User: Which surface of this ANR family transcriptional regulator does the antibody Fv cover?

Target: MNGFRNSSRNGQVWRYQSAGSRAVILEVSGRWMEAAEAWRRAAGVAPRTDWQQFARKRAEHCHRRCRGRV

Starting design: VH: EVQLVESGGGLVQPGGSLRLSCAASGYTIDFSIIHWVRQAPGKGLEWIGGILADPDIAIFSPKFKGRFTISADTSKNTAYLQMNSLRAEDTAVYYCARRNDGTSLDYWGQGTLVTVSS VL: DIQMTQSPSSLSASVGDRVTITCRASSSDLSIIVHWYQQKPGKAPKLLIYSNSNLQSGVPSRFSGSRSGTDFTLTISSLQPEDFATYYCQQQYDSATFGQGTKVEIK

Model: It covers a mostly helical face, with nonpolar Val24, Val28, Trp39 and Phe54 bordered by charged Glu27, Arg31 and Arg58. All structures and binding effects here are computed, not measured. Numbering runs sequentially along each chain.

User: What do heavy F31D, heavy A58T and light Q92F do?

Model: The variant is predicted to bind much more tightly and becomes the current lead. In CDR-L3, Phe92 adds packing on target Val28, which suits a nonpolar ring. Heavy Thr58 gains a backbone hydrogen bond to target Ser21, while heavy Asp31 keeps the old contacts with target Phe54 and Arg58. No single change can take the credit.

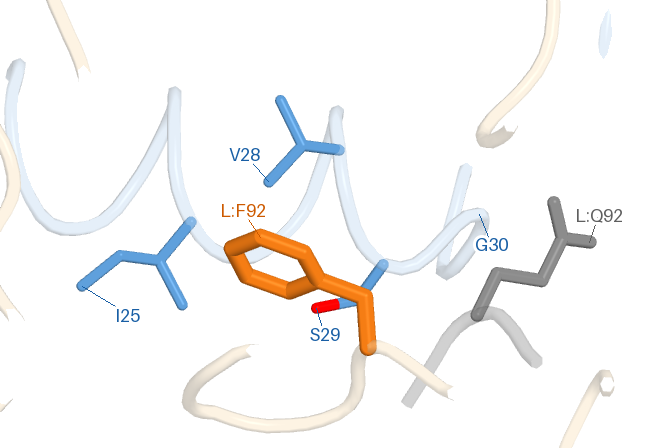
Light Q92F by target Ile25, Val28 and Ser29, with the old side chain gray, the new one orange and the target blue. Only one of the repeated predictions is pictured each time, with dashes for its possible hydrogen bonds; only those that persist from model to model count as bonds in the text.

User: And heavy D56G with heavy T103V?

Model: Predicted binding is tighter, so both enter the current lead. Valine replaces a hydroxyl with a methyl in CDR-H3, packing on target Trp32 as well as Val28, plausibly a better nonpolar match. Gly56 gives up a backbone hydrogen bond to target Gln17.

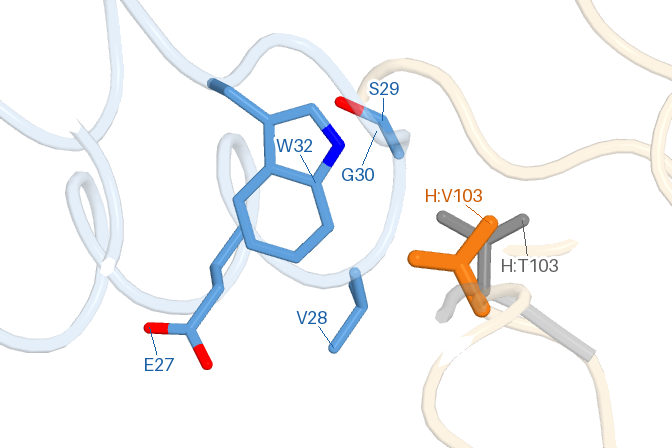
Heavy T103V near target Val28 and Trp32.

User: What about heavy I33F, P55M and I57D, with light I33M?

Model: This set is predicted to bind much more weakly, with no reliable pose. In the current lead, heavy Ile57 lies against target Val24 and Trp39, probably a poor place for charge. Heavy Pro55 meets the target's aromatic Tyr16, Trp51 and Phe54, and heavy Ile33 its Val28, so several fits may suffer.

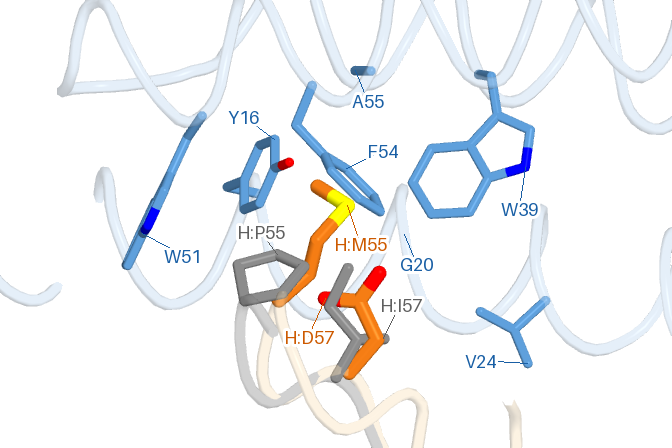
Heavy I57D and P55M laid onto the earlier pose, near target Tyr16, Trp39 and Trp51.

User: How do heavy L52F and light Y93F fare?

Model: They are predicted to bind more weakly. In CDR-H2, Phe52 meets the same target residues as leucine, but heavy Asp31 loses its bond to target Arg58 and heavy Ile33 leaves Val28, perhaps displaced by the ring. Light Phe93 also lacks tyrosine's side-chain hydrogen bond to target Arg31.

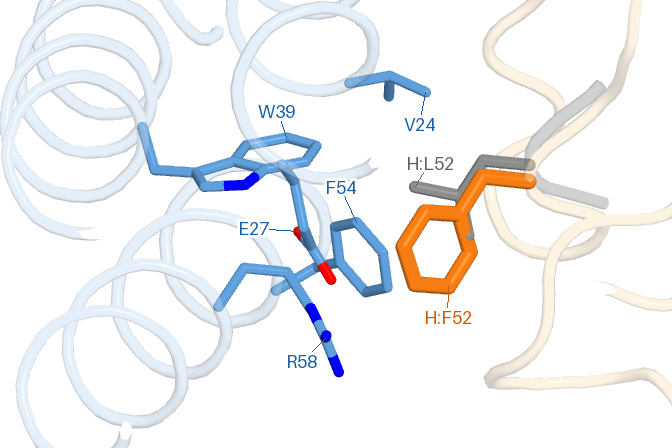
Heavy L52F near target Val24, Trp39 and Phe54.

User: What happens with light F92L and D94G?

Model: Much weaker binding is predicted, and the pose is uncertain. Phe92 covers target Ile25, Val28 and Ser29, which leucine may fill less well. Glycine cannot make Asp94's salt bridges to target Arg22 and Arg31.

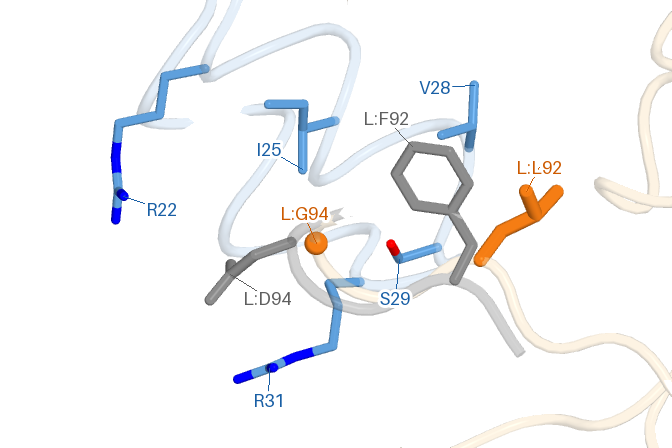
Light F92L and D94G near target Arg22, Ile25 and Arg31.

User: And heavy T58S, I59T and R99I, with light F92Y?

Model: The variant is predicted to bind much more weakly, without a trustworthy pose. Heavy Ile59 and light Phe92 both rest on target Ile25, where added hydroxyls may be costly to bury. Isoleucine also cannot keep heavy Arg99's salt bridge to target Glu27.

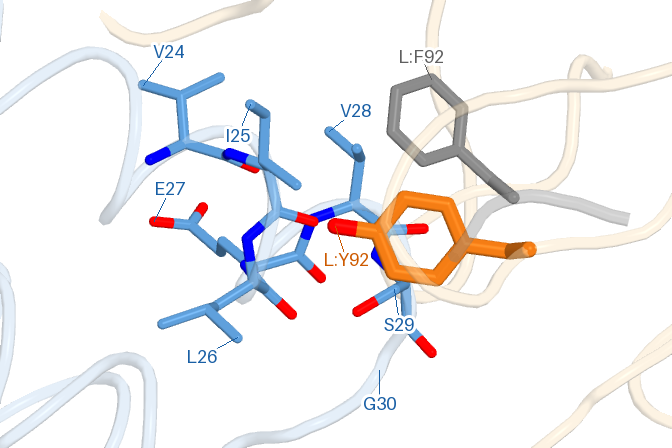
Light F92Y laid onto the earlier pose, near target Ile25, Val28 and Ser29.

User: What about heavy R99T with light I33L?

Model: Predicted binding is about the same, and the current lead stays. Thr99 drops the salt bridge to target Glu27 but also removes a positive charge near target Arg58, while heavy Asp101 gains a salt bridge to target Arg65. These effects may cancel. Light position 33 only grazes the target either way.

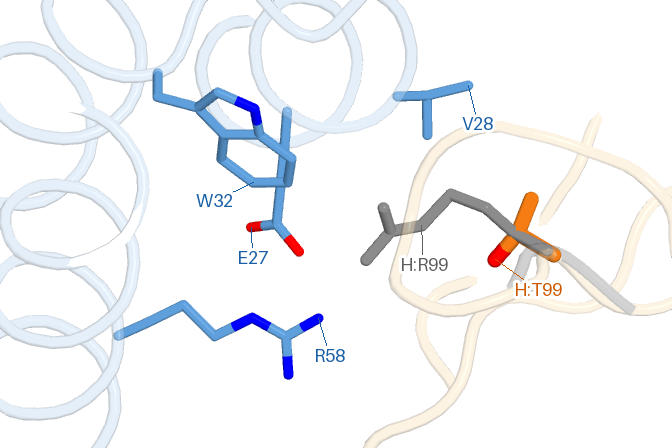
Heavy R99T near target Glu27 and Arg58.

User: How about heavy T58S, I59Y and V103D?

Model: These are predicted to bind much more weakly, and no dependable pose emerges. Aspartate would bring charge to target Val28 and Trp32, while tyrosine may crowd Ile59's place on target Ser21, Val24 and Ile25. Serine could in principle keep Thr58's backbone bond.

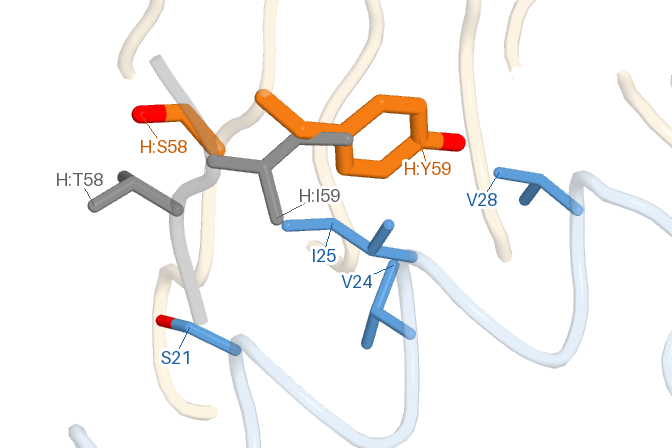
Heavy I59Y and T58S near target Ser21, Val24 and Ile25.

User: And heavy I57D, I59P and V103A, with light Y93W?

Model: The prediction is much weaker binding, with the pose unresolved. The heavy changes charge or shrink side chains that cover the target's Val24, Ile25 and Val28, probably eroding nonpolar packing. Tryptophan also removes light Tyr93's hydroxyl beside target Arg31.

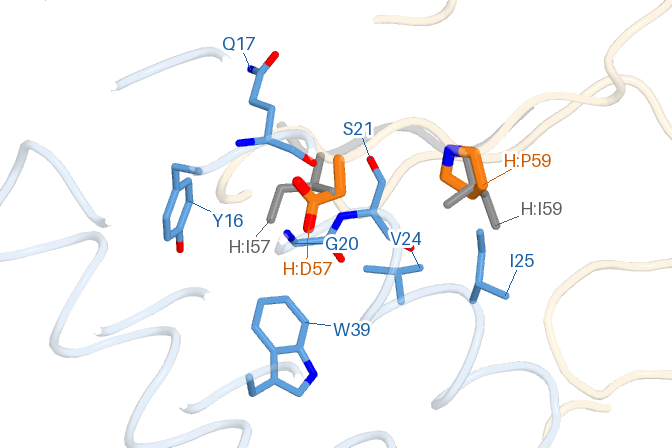
Heavy I57D and I59P laid onto the earlier pose, near target Ser21, Val24 and Trp39.

User: What do heavy I59W, heavy V103I and light S31E give?

Model: They are predicted to bind much more weakly, though the placement is unreliable. Both heavy changes add bulk against the target helix carrying Val24 and Val28, where room may be limited. Light Ser31 touches target Arg31, but any attraction from glutamate fails to rescue the set.

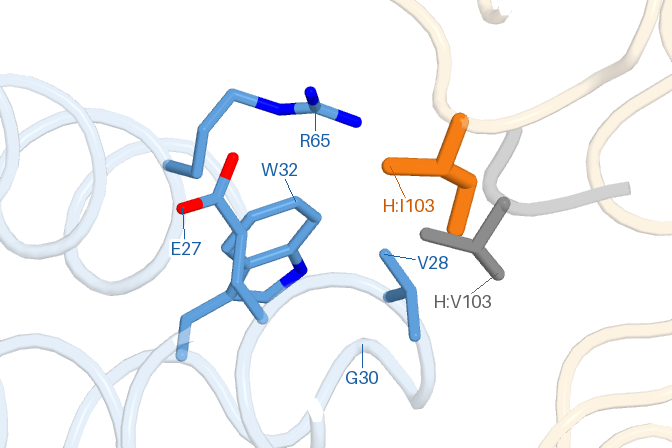
Heavy V103I near target Val28 and Trp32.

User: What about heavy H35Y and L52E?

Model: Binding is predicted to be much weaker, with no settled pose. Leu52 sits among target Val24, Trp39 and Phe54, where glutamate would probably be poorly solvated despite nearby Arg58. His35 only brushes target Val28, so tyrosine's part is unclear.

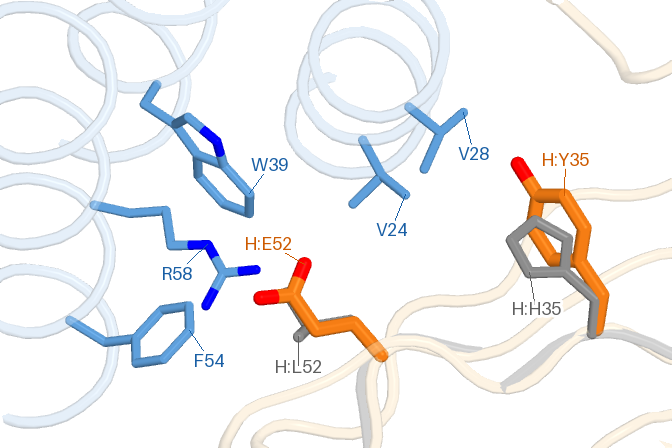
Heavy L52E and H35Y laid onto the earlier pose, near target Val28, Trp39 and Phe54.

User: And heavy P55V and R99W, with light Y93Q?

Model: This combination is predicted to bind more weakly. Val55 keeps target Phe54 but loses proline's contacts with Tyr16 and Trp51. Trp99 reaches target Trp32, yet heavy Ile33 and Val103 come off Val28, suggesting crowding. Light Gln93 still hydrogen-bonds to target Arg31 but no longer packs against it.

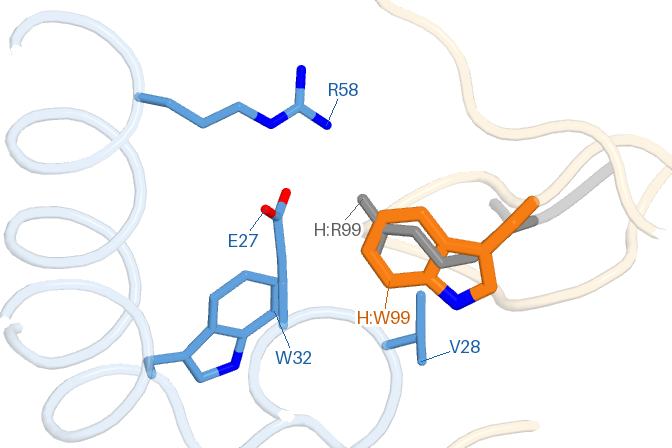
Heavy R99W near target Glu27, Val28 and Trp32.

User: How do heavy I33V and R99G compare?

Model: Weaker binding is predicted. Val33 still packs on target Val28, whereas Gly99 makes no lasting contact. Since threonine is tolerated without the salt bridge to target Glu27, glycine's flexibility in CDR-H3 or the smaller Val33 may be the cause.

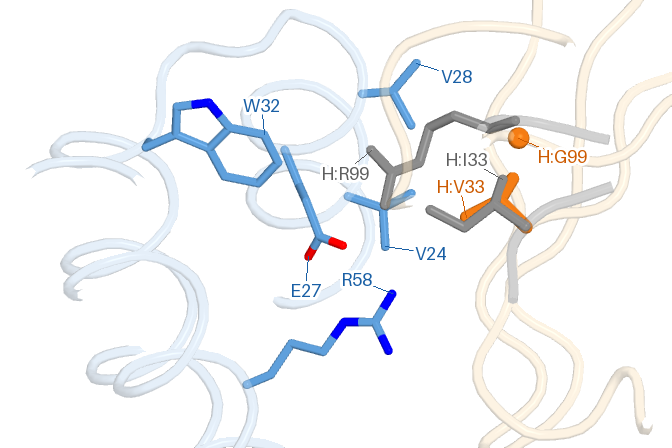
Heavy I33V and R99G near target Glu27 and Val28.

User: What about heavy D54F and R99T, with light L30S and Y93F?

Model: The variant is predicted to bind more tightly and becomes the current lead. Heavy Asp54 hardly reaches the target, whereas phenylalanine packs on target Asp50, Trp51 and Phe54. That aromatic fit is a likely contributor, though no round isolates it. Thr99 again sheds the salt bridge, light Phe93 keeps its packing and backbone bond with target Arg31, and light position 30 has no steady contact before or after.

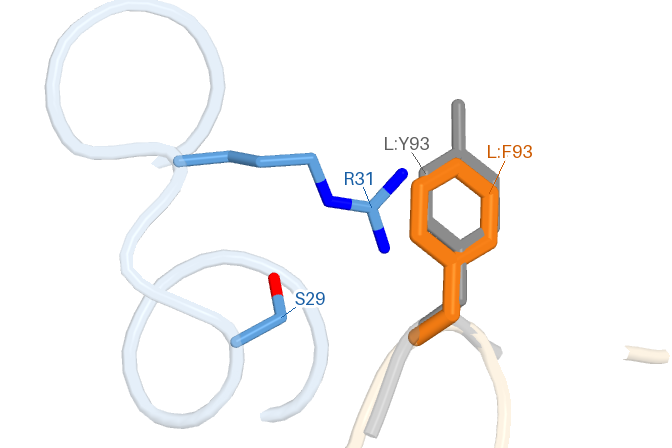
Light Y93F near target Ser29 and Arg31.

User: And heavy L52F, I57P, T58I and D101W?

Model: They are predicted to bind much more weakly. Trp101 packs on target His61 but forfeits aspartate's hydrogen bond there and its salt bridge to Arg65. Pro57 loses target Ser21 and Trp39, though Ile58 keeps the backbone bond to Ser21. As in the earlier L52F round, heavy Asp31 loses its bond to target Arg58.

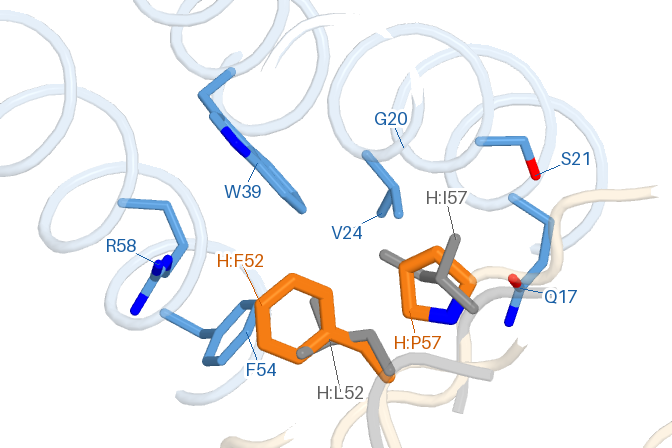
Heavy I57P and L52F near target Gly20, Val24 and Trp39.

User: Which design is best overall, and what does this target want?

Model: The best carries heavy F31D, D54F, D56G, A58T, R99T and T103V, with light L30S, Q92F and Y93F. It is predicted to bind much more tightly than the start, with a confidently modelled interface.

Final design: VH: EVQLVESGGGLVQPGGSLRLSCAASGYTIDDSIIHWVRQAPGKGLEWIGGILAFPGITIFSPKFKGRFTISADTSKNTAYLQMNSLRAEDTAVYYCARTNDGVSLDYWGQGTLVTVSS VL: DIQMTQSPSSLSASVGDRVTITCRASSSDSSIIVHWYQQKPGKAPKLLIYSNSNLQSGVPSRFSGSRSGTDFTLTISSLQPEDFATYYCQQFFDSATFGQGTKVEIK

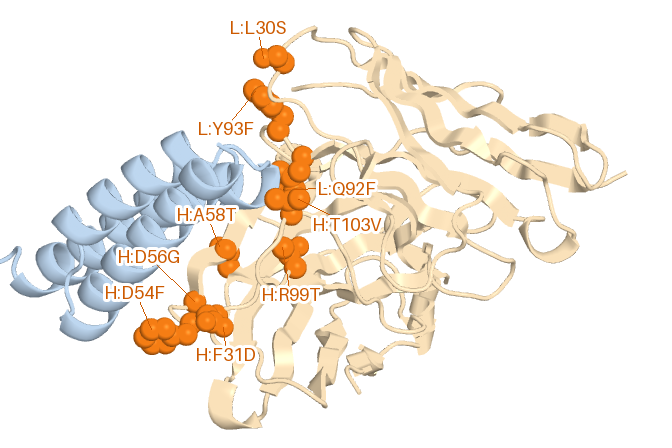
The final complex, with the target pale blue, the binder pale orange and side chains that differ from the start as orange spheres.

The predictions favor closely fitting nonpolar side chains at the center: heavy Leu52, Ile57 and Ile59 around target Val24, Ile25 and Trp39, and heavy Val103 and light Phe92 on target Val28. Heavy Phe54 and Pro55 suit the aromatic patch around target Trp51.

At the rim, they favor acids facing arginines: light Asp94 with target Arg22 and Arg31, and heavy Asp101 with target Arg65. The salt bridge to target Glu27 appears dispensable.

They disfavor charge at heavy 52, 57 and 103, larger rings at heavy 52 and 59, and replacing light Phe92 or those rim acids, although all of this is inferred from changes made in groups.